Designing a minibinder against ribosomal protein eS24

Target, small ribosomal subunit protein eS24 from Thermofilum: MAVSSLRIIQEKVNKLVGRRELLVEIHHQGSGTPSRRDVAEALRNMLGTGGSAIVVRKLVTRYGQGVSEALIHIYDSDVKMKMFEPKHILRRNGLIQEQEAKKQEG

Starting binder, 92 residues: GPEEYIKEKGKQMRKVMNKDPEFIKVKNSPEFQEILNSNKSPEEKAIELLKLAEEKGLFLVLAFVESVKQDYGEKGGINLLKYFIEELKKEQ

This is the structural model for those sequences.
């Protein structure tokens, strides 16, 4: 696994929107930048929760240091995630299909 | 760009809110219709809608506004409501 450890630096609970807003620090030894999937899996394992809607908003790697920082939203449900998260962010995280953002025959 | 994202969120908000029974009741009220049909600026209408949502406890409206503040601040929230109102006027 590309992620050696993950530390929550800041957390805000946004009860109105139904999400946790996290700033995390990620350590990854001897490897390139972890993927958004790698980060989400590492966080899911750390929290011991399945089925949580985890969205990696921003992922920035400090080149040459094996350390990255991420802005992450964890929603109470997929419904809230799809309601409040911008579609381009969901697409970047592989959480929606491109065709949902375009024309549909009804 | 940021305006495009907020505009698209306004369209999404219209679709969601038209299925919310609490919002539908308020949308059909004289208070809301007066805001929608007034000659006030789009910014003034957005501010009045926000006040009405707070007064009526329209938590889903408030959640939408809050959802954009992280990236776009209070101005983003007002802009969201401007686009939401614009979408609702198209229904008339």
């Amino acid at each position: 696994m590309a992620v050696s450890s993950l530390r929550i630096i800041q957390e805000k609970v946004n009860k109105l929107v139904g999400r946790r807003e996290l700033l995390v620090e990620i350590h990854h030894q001897g490897s390139g930048t972890p993927s958004r999937r790698d980060v989400a899996e590492a966080l899911r394992n750390m929290l011991g929760t399945g089925g949580s809607a985890i969205v990696v908003r921003k992922l920035v790697t400090r080149y040459g240091q094996g350390v990255s920082e991420a802005l992450i939203h964890i929603y109470d449900s997929d419904v809230k995630m799809k309601m409040f998260e911008p579609k381009h962010i969901l697409r970047r995280n592989g959480l929606i299909q491109e065709q949902e953002a375009k024309k549909q025959e009804g | 760009g940021p305006e495009e994202y907020i505009k698209e969120k306004g369209k999404q908000m219209r679709k969601v809110m038209n299925k919310d029974p609490e919002f539908i009741k308020v949308k059909n009220s004289p208070e809301f219709q007066e805001i929608l049909n007034s000659n006030k600026s789009p910014e003034e209408k957005a501010i009045e809608l926000l006040k009405l949502a707070e007064e009526k406890g329209l938590f889903l409206v408030l959640a939408f506004v809050e959802s954009v503040k992280q990236d776009y601040g209070e101005k983003g929230g007002i802009n969201l409501l401007k686009y939401f109102i614009e979408e609702l006027k198209k229904e008339q």

The site centres on a hydrophobic patch formed by the target's Leu16, Val17, Met83 and Phe84, bordered by polar and charged residues. The starting binder lays helix 5 across this patch, while helix 1 hydrogen-bonds to the target's backbone from Lys82 to Phe84.

All structures and binding outcomes here are in silico predictions, with designs compared by how a model scores their interface; nothing is measured. Each mutant carries substitutions in the binder and is compared with the running best, initially the starting design.

1. What do Val16Ile and Glu66Thr do together? Prediction: a large loss. In the starting design, Val16 on helix 1 rests against target Met83, while Glu66 on helix 5 hydrogen-bonds to target Asn14 and lies over Leu16 and Val17. The model cannot place the mutant with confidence. Extra bulk at 16 or shorter reach at 66 could be responsible, but the two cannot be separated.

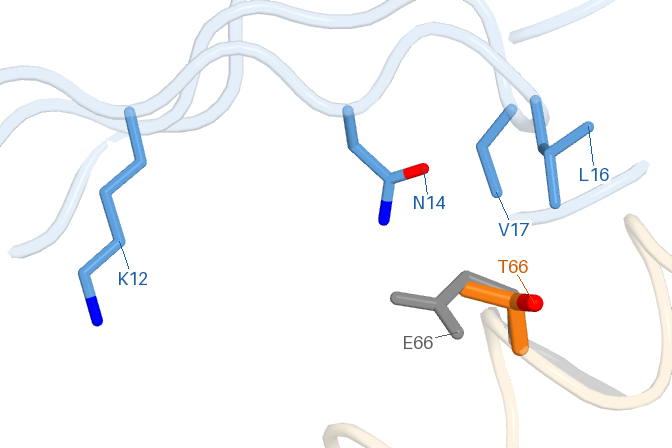
Glu66Thr with target Lys12, Asn14, Leu16 and Val17; the old side chain is gray, the new one orange and the target's residues blue. In every panel, a dashed line is a polar contact in that particular model; the text follows the consensus of the predictions, so the two can differ.

2. How does Phe64Tyr, on helix 5, fare? Prediction: it scores below the starting design. Phe64 sits against target Met83 and Phe84, and with tyrosine the binding arrangement becomes uncertain. The added hydroxyl may be hard to accommodate in this particular version of the interface.

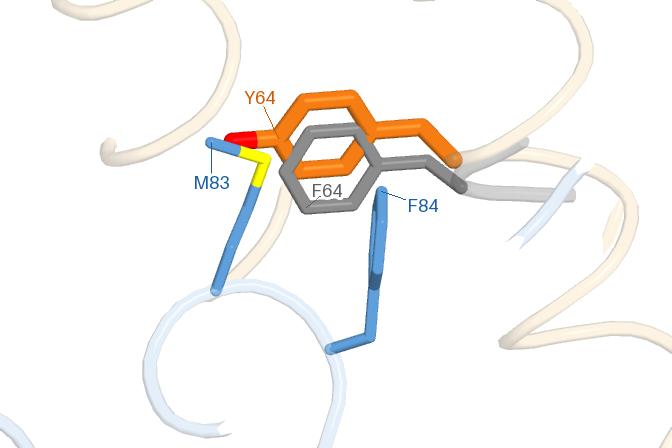
Phe64Tyr with target Met83 and Phe84.

3. What follows from Tyr5Gln, on helix 1? Prediction: a large gain, making this the running best. Tyrosine only grazes target His88, whereas glutamine lies against it and forms a hydrogen bond. Binder Glu8 also gains packing and a salt bridge with target Lys87, although Glu66 loses its bond to target Asn14. The slimmer, flexible side chain may let helix 1 settle closer to this polar edge.

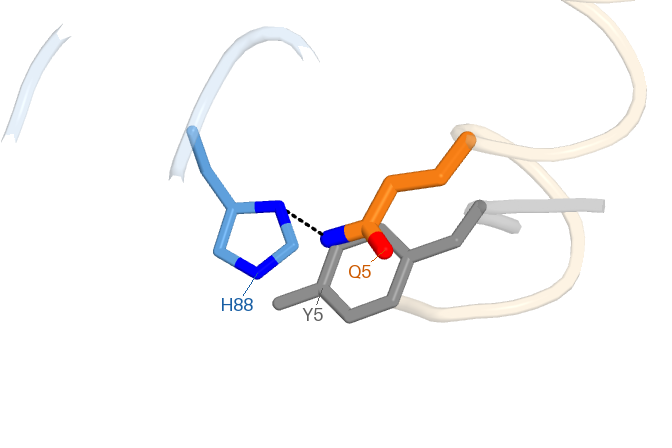
Tyr5Gln with target His88.

4. What is the effect of Gln70Lys, on helix 5? Prediction: the mutant is far less likely to bind, by the model. In the running best, Gln70 hydrogen-bonds to target Arg19; with lysine, no reliable complex emerges. Lysine cannot accept a hydrogen bond as the amide can, and its positive charge probably repels the arginine.

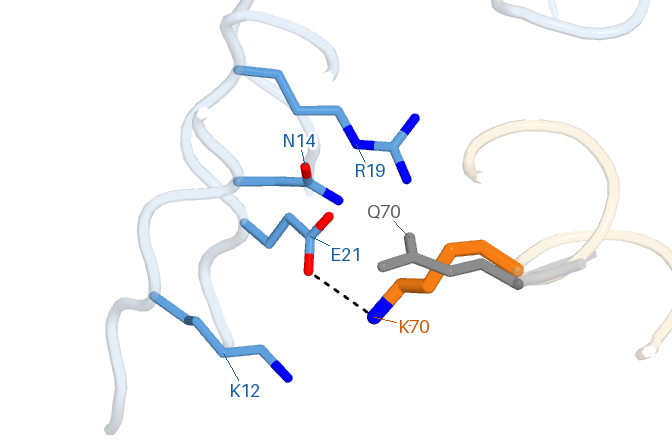
Gln70Lys with target Lys12, Asn14, Arg19 and Glu21.

5. Where does Lys15Ala, on helix 1, leave the design? Prediction: about level with the running best, which stays. Lys15 only brushes target Gln104, and alanine makes no consistent contact, so this side chain appears to contribute little.

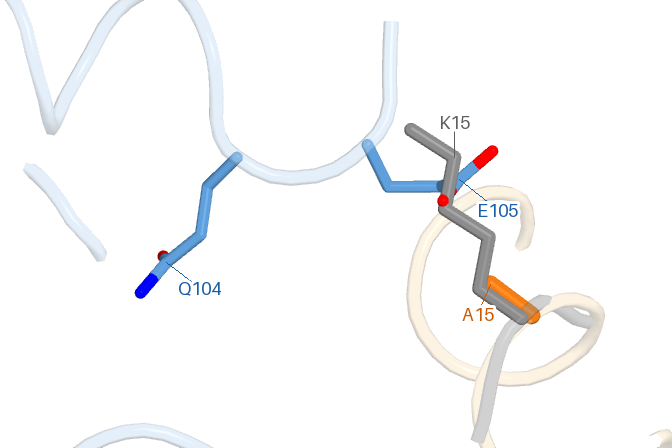
Lys15Ala with target Gln104 and Glu105.

6. How does Ser67Val, on helix 5, compare? Prediction: it outperforms the running best in silico and is carried forward. Serine touches target Phe84, while valine reaches both Phe84 and Val17. A small hydrophobic group plausibly suits this nonpolar patch better than a hydroxyl does. The gain comes even though binder Gln5 loses its hydrogen bond to target His88.

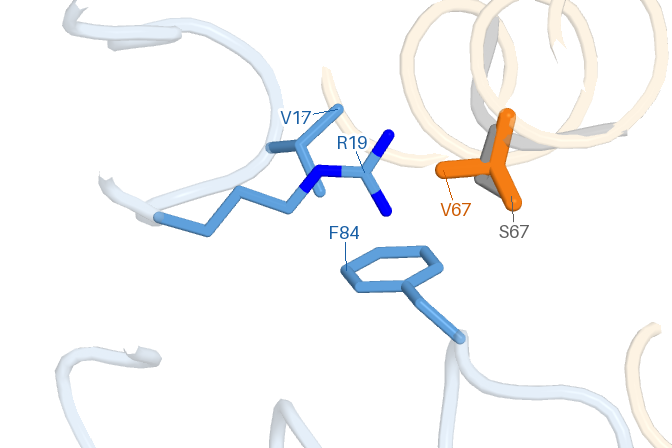
Ser67Val with target Val17, Arg19 and Phe84.

7. What happens with Gly57Glu plus Glu66Tyr? Prediction: the pair scores below the running best. Binder position 57 lies in a loop and has no lasting target contact with either residue. At 66, tyrosine keeps target Val17 and adds a hydrogen bond to Lys12, but gives up Leu16. That lost packing may matter, or the loop may need glycine's flexibility; this mutant cannot tell them apart.

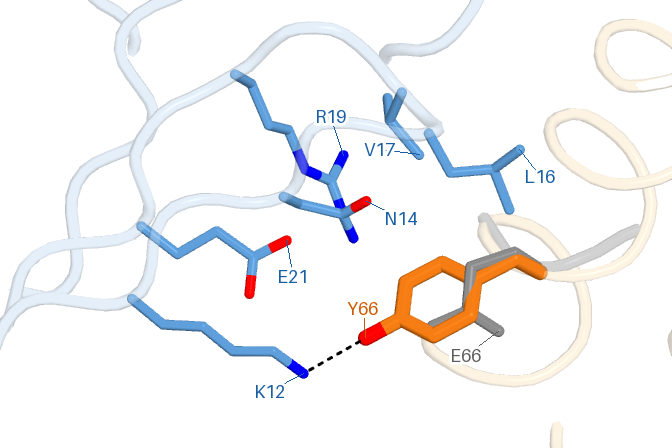
Glu66Tyr with target Lys12, Asn14, Leu16, Val17, Arg19 and Glu21.

8. What does Gln12Arg do on helix 1? Prediction: essentially no change, and it is not kept. Glutamine hydrogen-bonds to the backbone of target Lys82 and Met83 and rests against Met83. Arginine retains only the Lys82 bond, and binder Lys9 loses its bond to the target's Met83 backbone. These thinner contacts do not explain the level result.

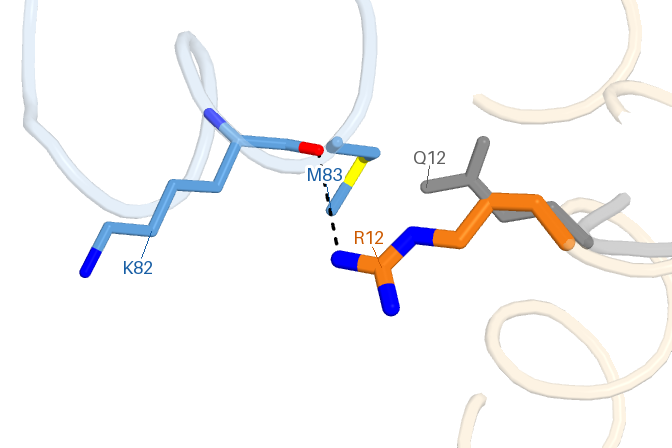
Gln12Arg with target Lys82 and Met83.

9. How do Val16Phe and Val67Trp fare together? Prediction: far below the running best. Val16 meets target Met83, and Val67 meets target Val17 and Phe84. With aromatic rings at both positions, the model finds no dependable way to dock the binder. Crowding is a likely cause, though neither substitution is tested alone.

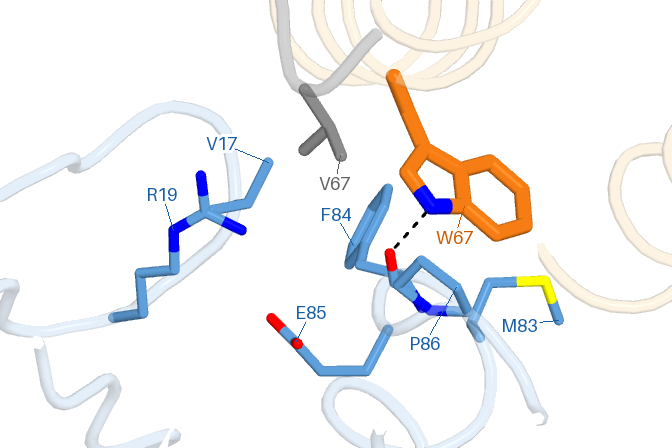
Val67Trp with target Val17, Arg19, Met83, Phe84, Glu85 and Pro86.

10. What comes of pairing Lys9Tyr with Gln12Arg, both on helix 1? Prediction: the mutant is more likely to bind, by the model, and both substitutions join the running best. Where Lys9 bonds to the backbone of target Met83, Tyr9 bonds to that of Phe84 and also packs against this residue. Arg12 keeps all of glutamine's contacts and adds a hydrogen bond to the backbone of target Glu85. Since Gln12Arg alone is neutral, the gain seems to need tyrosine, either for its own contacts or for helping to position the arginine.

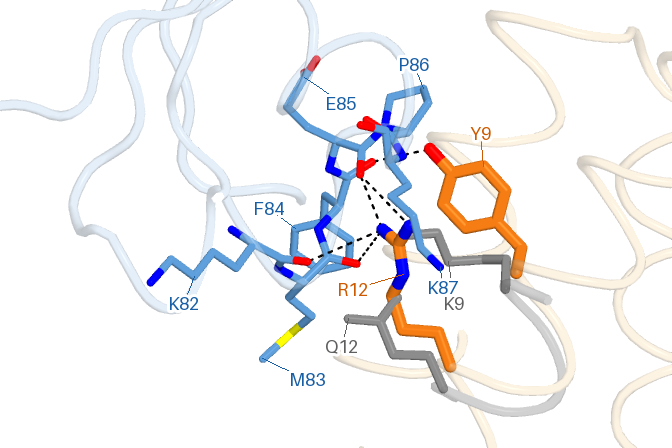
Lys9Tyr and Gln12Arg with target Lys82, Met83, Phe84, Glu85, Pro86 and Lys87.

11. What is the outcome of Val67Leu? Prediction: a large loss. Valine fits against target Val17 and Phe84, but leucine leaves the binder without a convincing placement. Both are hydrophobic, so shape is the likely issue: the space seems to admit serine or valine but nothing longer, which also fits the tryptophan in mutant 9.

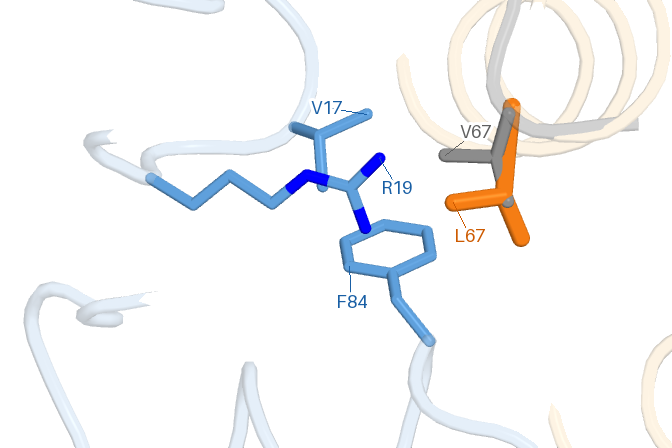
Val67Leu with target Val17, Arg19 and Phe84.

12. How does Phe64Tyr fare in the present running best? Prediction: about the same, so phenylalanine stays. Tyrosine preserves the packing with target Met83 and Phe84 and adds a hydrogen bond to the Met83 backbone. Elsewhere, binder Glu8 gains contact with target Lys87, while Glu66 loses target Val17. The same substitution is a predicted loss in mutant 2, so tolerance of the hydroxyl apparently depends on the rest of the binder.

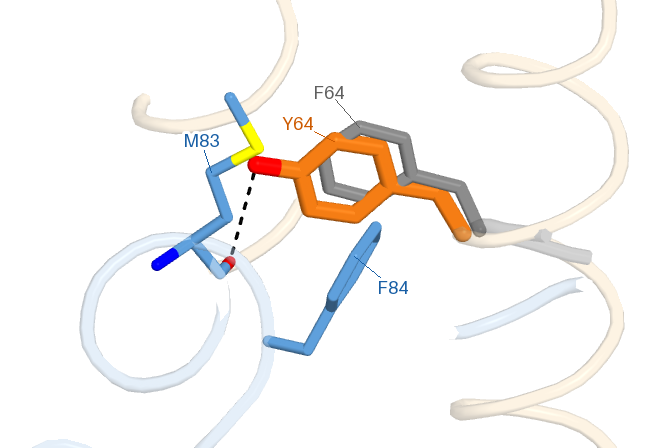
Phe64Tyr beside target Met83 and Phe84.

13. What about Phe64Ile? Prediction: it underperforms by a wide margin in silico. Without the ring that lies against target Met83 and Phe84, the model settles on no trustworthy complex. A shorter, branched side chain probably cannot supply the broad, flat surface shared by phenylalanine and tyrosine.

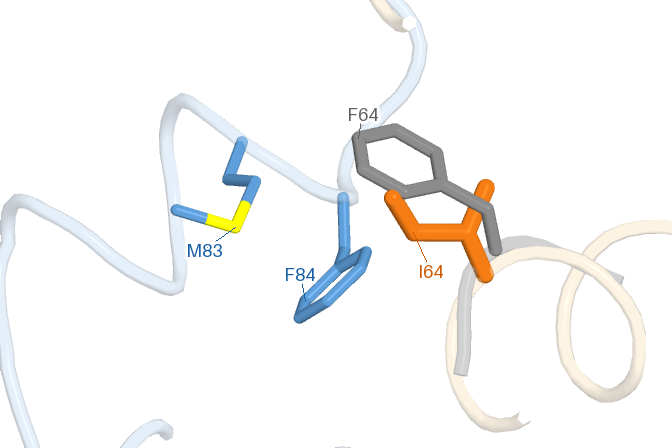
Phe64Ile laid onto the earlier design's pose, with target Met83 and Phe84.

14. What does Lys11Arg do on helix 1? Prediction: no appreciable difference, and the running best stands. Lysine has no regular partner on the target, and arginine only just reaches target Glu105. Binder Glu8 picks up packing with target Lys87 to no evident benefit. Position 11 looks peripheral.

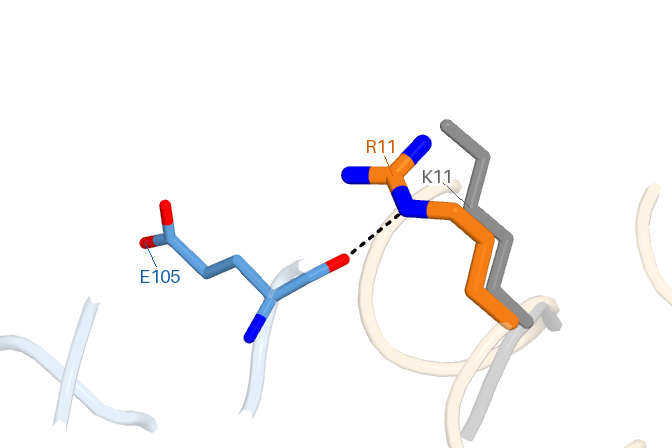
Lys11Arg with target Glu105.

15. How does Val68Gly, on helix 5, turn out? Prediction: less likely to bind, by the model. Neither residue maintains contact with the target, yet binder Glu66 loses its packing against target Leu16. Glycine favors helices poorly and has no side chain to pack, so it may loosen the helix that presents the contacting residues.

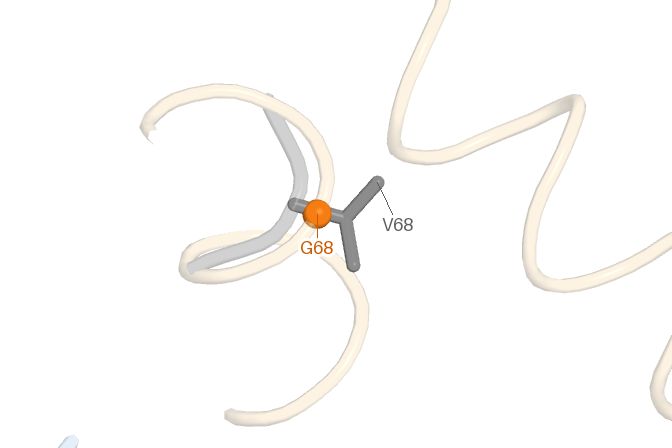
Val68Gly, with no target residue near enough to be drawn.

16. Where does Tyr9Trp leave the design? Prediction: on a par with the running best, which keeps tyrosine. Tryptophan gives up the hydrogen bond to the target's Phe84 backbone but spreads over Phe84, Glu85 and Pro86. Meanwhile, binder Arg12 and Glu66 lose packing with target Met83 and Leu16, respectively. The gains and losses may cancel.

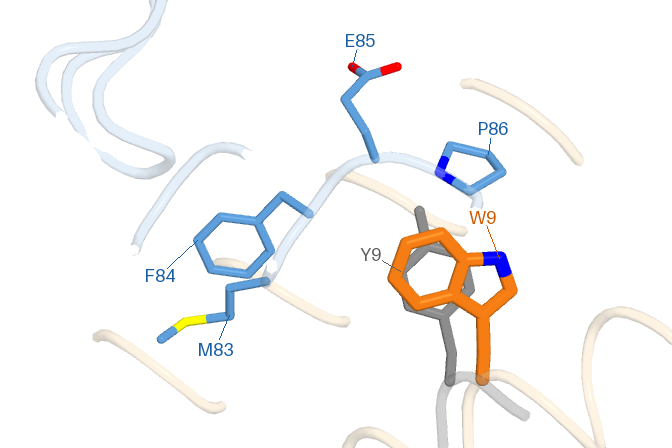
Tyr9Trp with target Met83, Phe84, Glu85 and Pro86.

17. What is the effect of Asp71Arg, on helix 5? Prediction: the mutant scores below the running best. Aspartate forms a salt bridge with target Arg57, whereas arginine puts a second positive charge beside it. Exchanging attraction for repulsion most likely accounts for the loss.

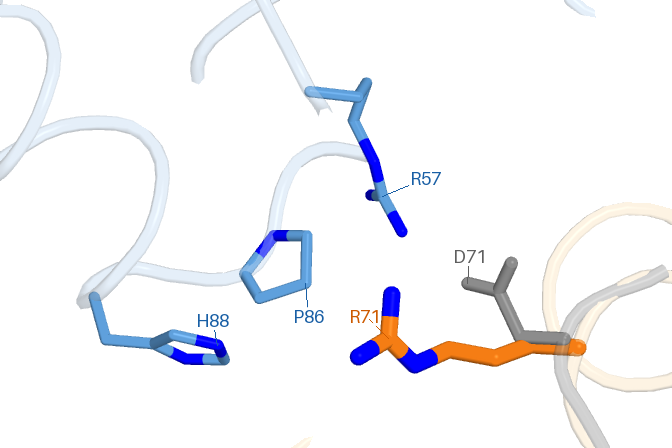
Asp71Arg with target Arg57, Pro86 and His88.

18. How does Ala63Ser, on helix 5, compare? Prediction: roughly even, and alanine is retained. Alanine nestles among target Leu16, Val17 and Phe84. Serine keeps the latter two and trades packing against Leu16 for a hydrogen bond to its backbone, which may offset the cost of placing a hydroxyl in a hydrophobic patch.

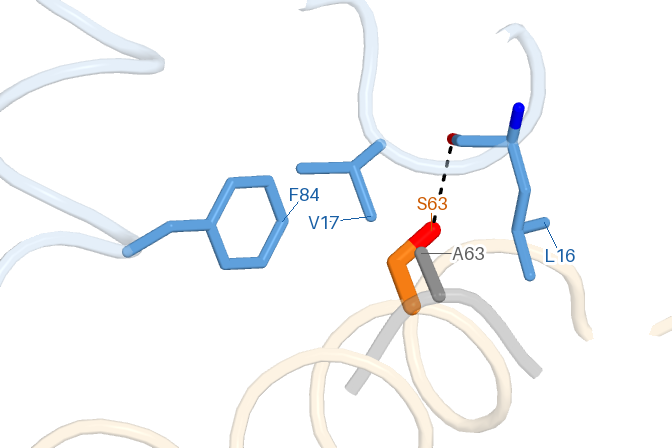
Ala63Ser with target Leu16, Val17 and Phe84.

The best design overall is mutant 10, which carries Tyr5Gln, Lys9Tyr, Gln12Arg and Ser67Val. It scores far above the starting design, and its interface is predicted with confidence.

Final binder: GPEEQIKEYGKRMRKVMNKDPEFIKVKNSPEFQEILNSNKSPEEKAIELLKLAEEKGLFLVLAFVEVVKQDYGEKGGINLLKYFIEELKKEQ

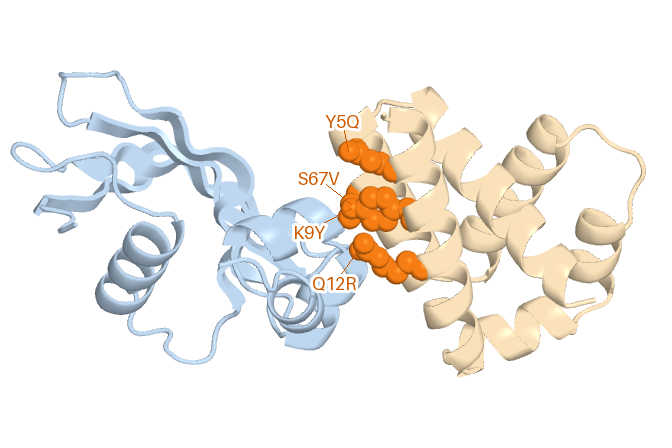
The final complex, with the target in pale blue, the binder in pale orange and the side chains that differ from the start as orange spheres.

For this target, the predictions favor closely fitted hydrophobic cover over its Leu16, Val17, Met83 and Phe84. On the binder, that means valine at 67, an aromatic ring at 64 (most dependably phenylalanine) and a small residue at 63. Binder Val16, Phe59, Leu62 and Glu66 complete the cover, though none is tested alone.

Along helix 1, they favor glutamine over tyrosine at 5, although its hydrogen bond does not persist, and tyrosine or tryptophan at 9 alongside Arg12, which bonds to the target's backbone. Opposite the target's arginines, they favor a hydrogen-bond acceptor at 70 for Arg19 and a negative charge at 71 for Arg57. Binder positions 11 and 15 appear tolerant.

The predictions argue against positive charge at 70 or 71, side chains larger than valine at 67, removing the ring at 64, and glycine at 68, where a residue with no steady target contact still seems to support the interface.